A nanobody against a PBP/GOBP domain protein from Asbolus verrucosus

The surface covered by the nanobody was largely helical, with aromatic and aliphatic side chains bordered by charged ones. It belonged to a PBP/GOBP domain-containing protein of the beetle Asbolus verrucosus. Nothing was measured: all structures and binding effects were computed predictions.

Target sequence: MKYLGFTLLVIAFAAEILTANGSQPTKEETCATEAGVEQEKVKGFEKGEFYEDSKLKDYVFCLSKKIGFQNDAGDFRNDFLHLISSIGGQKGKAFLSKCAVKKDTPRETAYQFFKCFYNNKLQEQETSSSG

Starting nanobody: QVQLVESGGGLVQAGGSLKVSCAASGRTDSLYYMAWFRQAPGKEREFVSGINRRGKADYADSVKGRFTISRDNTKNTVSLQMDSLKPEDTAVYYCAALTKDEYGNVYLLRDLYWGQGTQVTVSS

Numbering ran sequentially along each chain, without an antibody scheme. Each round applied replacements to the current lead, the best design up to that point.

1. Lys56Leu/Leu108Phe changed a CDR2 lysine with no steady target contact and a CDR3 leucine that lay against the target's Phe80, Ile84, Phe114 and Phe117. Carrying both, the binder formed a predicted interaction that roughly matched that of the current lead, which was retained. The pose shifted: Phe108 exchanged the target's Phe114 for Ile87, binder Tyr107 reached target Phe45, and Leu56 stayed unengaged. The hydrophobic patch apparently accommodated a ring without rewarding it.

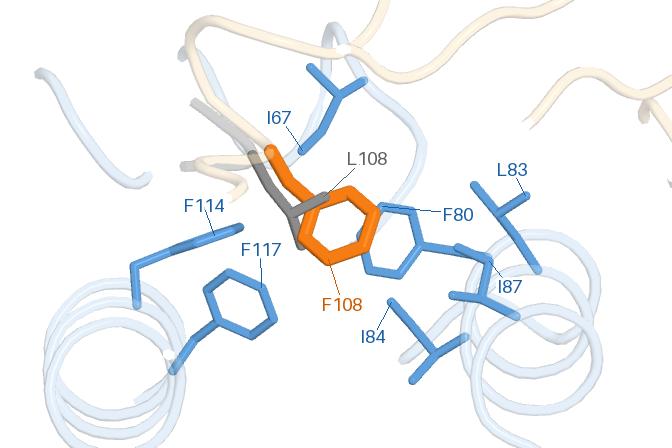
Leu108Phe near target Phe80, Ile84, Ile87 and Phe117, with the old side chain gray, the new one orange and target residues blue. Dashes in these pictures mark polar contacts in a single prediction; the text goes by what most predictions agree on, which may be fewer bonds.

2. Tyr32Ile/Leu109Gly altered a CDR1 tyrosine resting on the target's Ile87 and a CDR3 leucine touching its Phe45, Leu63 and Phe114. Under this pair, predicted binding was worse, and the lead stood. No reliable pose emerged. Glycine has no side chain to fill a hydrophobic recess, a plausible cause, although the two effects were not separated.

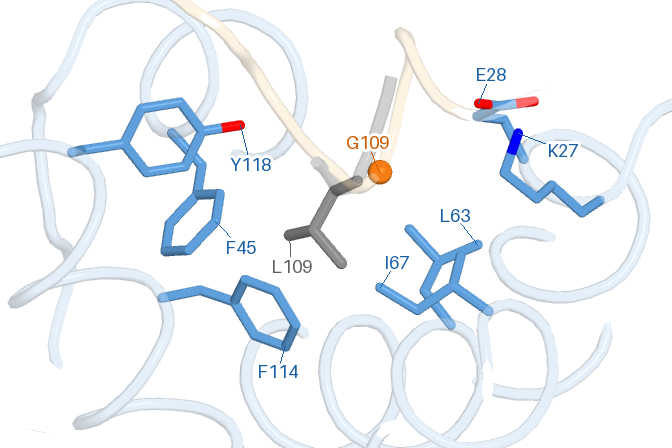
Leu109Gly laid onto the lead's pose, near target Phe45, Leu63 and Phe114.

3. Leu108Tyr/Leu112Ala replaced the leucine on the target's Phe80, Ile84, Phe114 and Phe117, and another CDR3 leucine that touched target Ile67 and made a backbone hydrogen bond to Lys27. With these applied, contact with the target was expected to weaken, and neither was kept. The binder could not be placed with confidence. Either a hydroxyl among nonpolar groups or the shortened side chain at 112 might have been responsible.

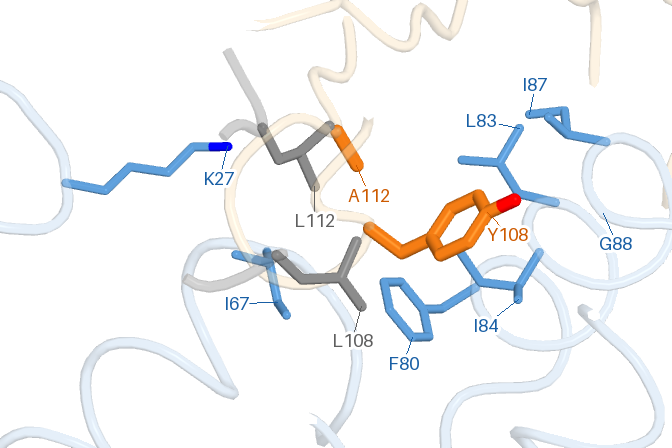
Leu108Tyr/Leu112Ala near target Lys27, Ile67, Phe80 and Ile84.

4. Asn52Asp/Leu112Ser involved a CDR2 asparagine with no lasting contact and the leucine beside the target's Lys27 and Ile67. In the prediction, this variant seemed to bind less strongly than the current lead, and it was dropped. Its pose was uncertain. Small, polar serine would cover Ile67 poorly, though the added charge at 52 could also have mattered.

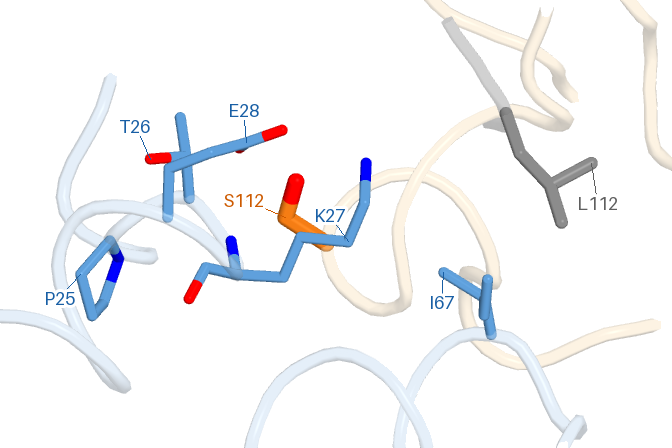
Leu112Ser laid onto the lead's pose, near target Lys27, Glu28 and Ile67.

5. Tyr32Phe/Tyr33Ile changed two CDR1 tyrosines, both touching the target's Ile87 and the second also its Leu83. As for this pair, computed binding was essentially unaffected, and the lead remained. In a shifted pose, Phe32 met target Glu124, Ile33 kept only Ile87, and binder Leu108 added target Phe113. The gains and losses may have offset one another.

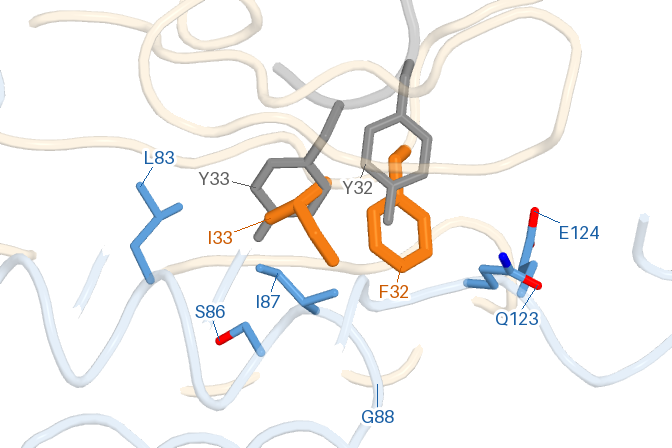
Tyr32Phe/Tyr33Ile near target Leu83, Ser86, Ile87 and Glu124.

6. Leu112Tyr, on its own, replaced the residue that rested on the target's Ile67 and bonded through its backbone to Lys27. Carrying it, the binder formed a weaker predicted interaction than the current lead, which stayed. No dependable pose was found. This round isolated position 112, and together with the alanine and serine variants it suggested a need for a medium-sized aliphatic group.

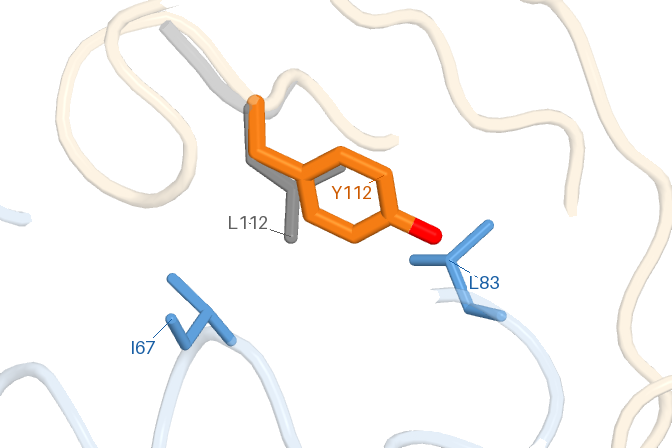
Leu112Tyr laid onto the lead's pose, near target Ile67 and Leu83.

7. Tyr32Ile/Val106Phe altered the tyrosine on the target's Ile87 and a CDR3 valine that only grazed its Phe117. Under these replacements, modelled binding was about the same, and neither was carried forward. The pose moved, Ile32 had no steady partner, and Phe106 lay against target Phe117 and Leu122. The larger ring may have compensated for the lost tyrosine contact. Tolerance of Ile32 here also pointed to Leu109Gly as the likelier liability in round 2.

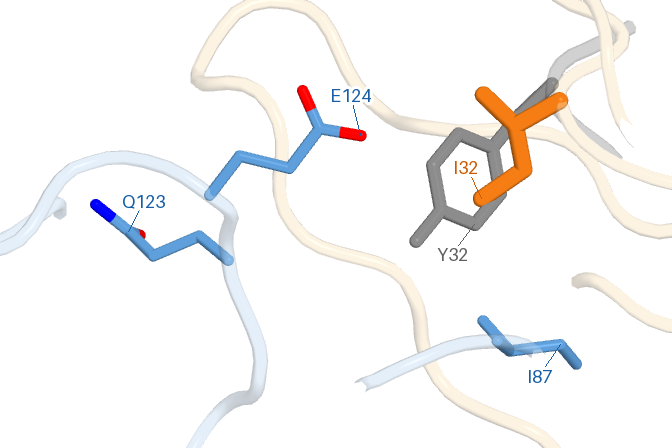
Tyr32Ile near target Ile87, Gln123 and Glu124.

8. Leu108Phe/Leu109Val changed adjacent leucines, the first on the target's Phe80, Ile84, Phe114 and Phe117, the second on its Phe45, Leu63 and Phe114. When both were applied, the modelled association weakened, so the lead was unchanged. The pose could not be established. Since Phe108 had been tolerated in round 1, suspicion fell on valine, which is shorter than leucine and branches nearer the backbone.

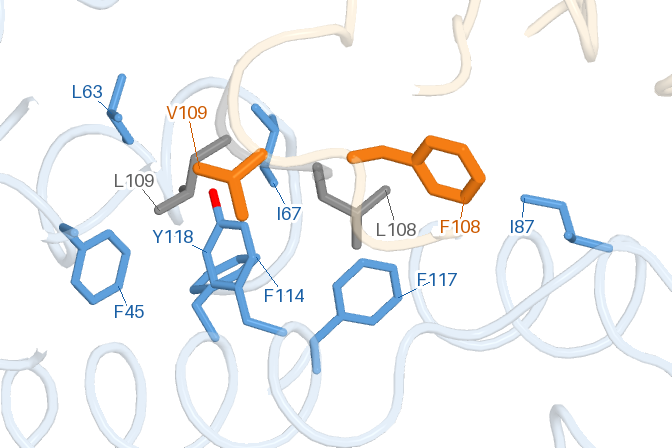
Leu108Phe/Leu109Val laid onto the lead's pose, near target Phe45, Leu63, Phe114 and Phe117.

9. Gly104Asn/Leu112Gly replaced a CDR3 glycine without steady contacts and the leucine next to the target's Lys27 and Ile67. The variant appeared, by computation, to bind less strongly than the current lead and was set aside. It had no convincing pose. Lost packing on Ile67 would fit the other results at 112, but asparagine might also have constrained the loop.

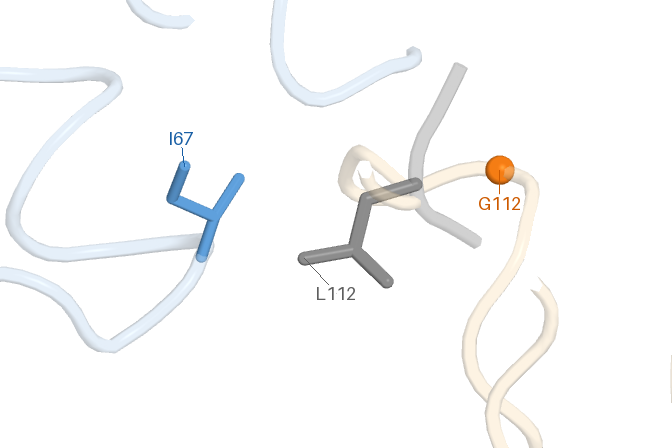
Leu112Gly laid onto the lead's pose, beside target Ile67.

10. Tyr32Phe/Arg54Ser removed the hydroxyl from the ring on the target's Ile87 and shortened a CDR2 arginine that had no regular partner. Here predicted binding was little affected, and the lead was kept. Phe32 touched target Ile87 and Glu124, while Ser54 remained free. Neither the hydroxyl nor the positive charge seemed necessary in this pose.

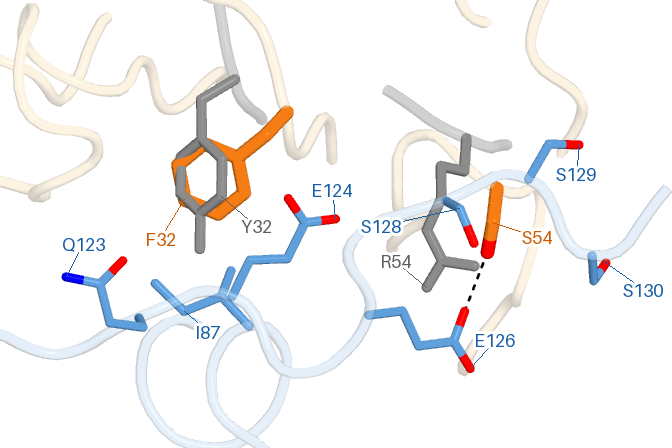
Tyr32Phe/Arg54Ser near target Ile87, Gln123, Glu124 and Glu126.

11. Asp111Gly removed a CDR3 side chain that made no steady contact with the target. Carrying it, the binder formed a stronger predicted interaction, and the variant became the current lead. Gly111 was also unengaged, but the pose shifted. Binder Arg110 gained a salt bridge to target Glu28 and contact with Glu46, and binder Gln1 reached Thr26. Binder Tyr32 left target Ile87, and Leu108 left Phe114. The benefit was presumably indirect, arising from greater backbone freedom or the removal of a charge.

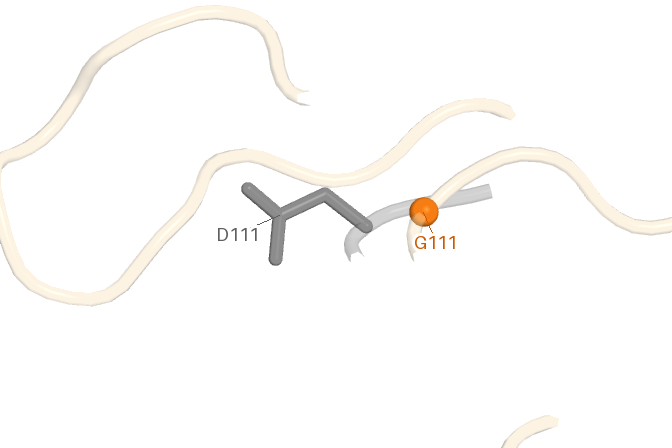
Asp111Gly, with no target residue close enough to be drawn.

12. Asp58Gly/Val106Phe changed a CDR2 aspartate that brushed the target's Ser86 and the valine now resting on its Phe117. Under this pair, computed binding was better, and both were carried forward. Phe106 spread across target Ile87, Leu122 and Glu124, binder Leu108 regained target Phe114, and Gly58 had no steady contact. Broader coverage by the ring was a reasonable explanation, but Phe106 had brought no net gain in round 7 and was never tested alone.

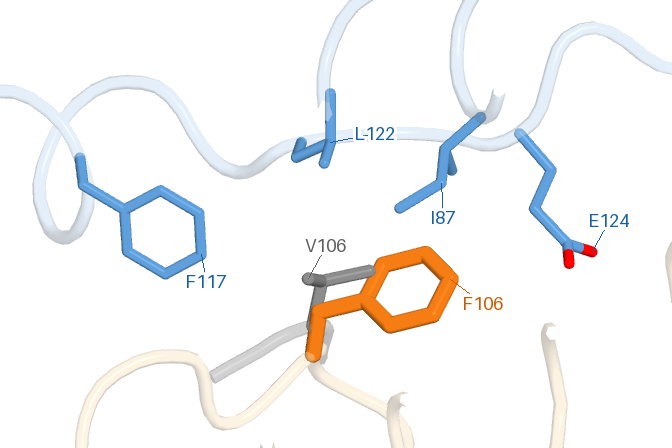
Val106Phe near target Ile87, Phe117, Leu122 and Glu124.

13. Tyr107Arg/Arg110Asp replaced, in CDR3, an unengaged tyrosine and the arginine that formed a salt bridge with the target's Glu28 and a backbone hydrogen bond to its Lys27. With both applied, contact with the target was predicted to strengthen, giving a new lead. Arg107 found no steady partner, and Asp110 sat near the like charge of target Glu46, so local contacts did not explain the result. Elsewhere, binder Tyr32 and Asn52 gained hydrogen bonds to target Glu124, which may have outweighed the lost bridge.

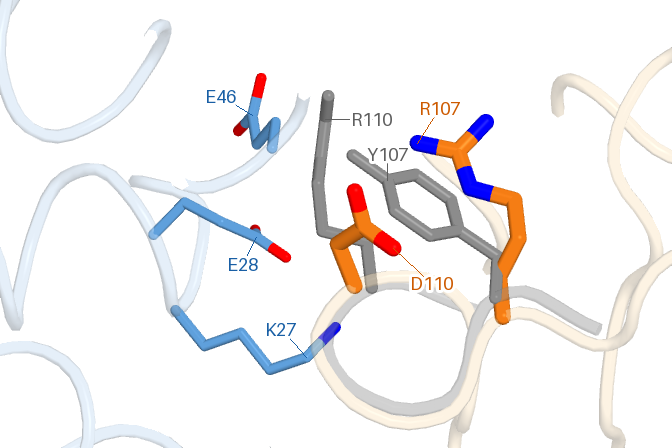
Tyr107Arg/Arg110Asp near target Lys27, Glu28 and Glu46.

14. Glu102Arg/Leu108Pro altered a CDR3 glutamate with no steady contact and the leucine then touching the target's Phe80, Ile84, Phe113, Phe114 and Phe117. The variant was modelled as binding more strongly than the current lead and succeeded it. Pro108 lay against target Phe80, Phe114, Phe117 and Tyr118, while Arg102 stayed free. Binder Phe106 added target Phe117, and Arg107 touched Tyr118 and hydrogen-bonded to the backbone of Glu46. Binder Gln1 and Asn105 lost target Thr26 and Lys121, respectively. Proline packs well on aromatic faces and may have stiffened the loop, although the charge reversal could have contributed.

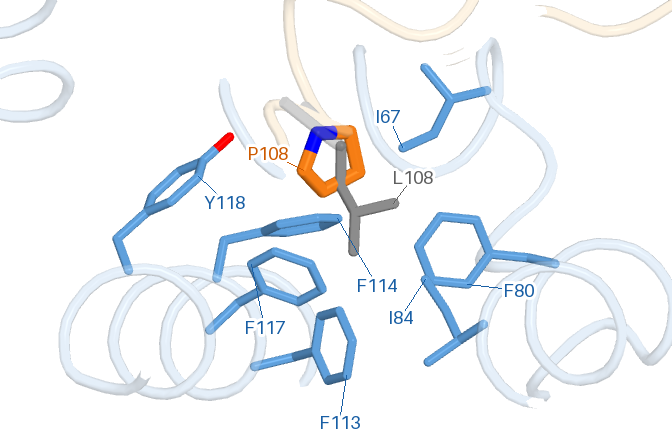
Leu108Pro among target Phe80, Phe114, Phe117 and Tyr118.

15. Tyr32Leu/Tyr33Arg replaced one tyrosine that touched and hydrogen-bonded to the target's Glu124, and another that covered its Leu83, Ser86 and Ile87 and hydrogen-bonded to Ser86. In this case predicted binding suffered greatly, and the lead stood. No trustworthy pose remained. Leucine could not supply the hydrogen bond, and arginine would bring charge to a mostly nonpolar patch. Both tyrosines had been replaceable earlier, so the cost probably reflected these particular side chains or the altered pose.

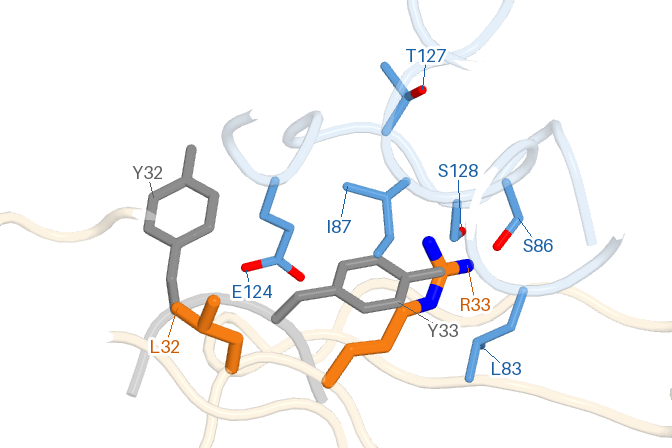
Tyr32Leu/Tyr33Arg near target Leu83, Ser86, Ile87 and Glu124.

The best design overall came from round 14 and carried Asp58Gly/Glu102Arg/Val106Phe/Tyr107Arg/Leu108Pro/Arg110Asp/Asp111Gly. Its predicted binding was far better than that of the starting nanobody, and its interface was modelled with confidence.

Final nanobody: QVQLVESGGGLVQAGGSLKVSCAASGRTDSLYYMAWFRQAPGKEREFVSGINRRGKAGYADSVKGRFTISRDNTKNTVSLQMDSLKPEDTAVYYCAALTKDRYGNFRPLDGLYWGQGTQVTVSS

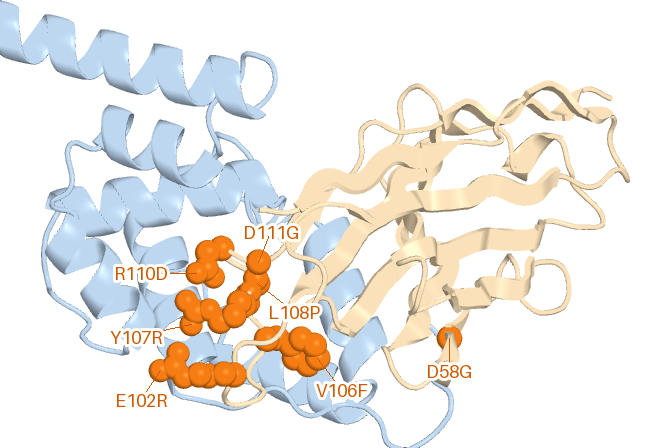
The whole final complex, with the target pale blue, the binder pale orange and side chains that differ from the start as orange spheres.

The predictions favored a hydrophobic CDR3 core. Binder Leu109 lay against target Phe45, Val60, Leu63, Phe114 and Tyr118, and Leu112 against Ile67, Phe80 and Leu83. Alongside them, the favored designs placed a compact proline at 108 among the target's aromatic rings and a phenylalanine at 106 across its Ile87, Phe117 and Leu122. Glycine at 111 was the only gain traced to a single replacement.

At the rim, the final model favored polar partners for target Glu124, with hydrogen bonds from binder Tyr32 and Asn52 and a salt bridge from Lys100. Binder Tyr33 covered the target's Leu83, Ser86 and Ile87, while framework Phe37 and Arg45 met its Asp79, positions left untested. The salt bridge from binder position 110 appeared dispensable. The predictions argued against shortening Leu109, putting small or bulky aromatic side chains at 112, or exchanging the two CDR1 tyrosines for leucine and arginine.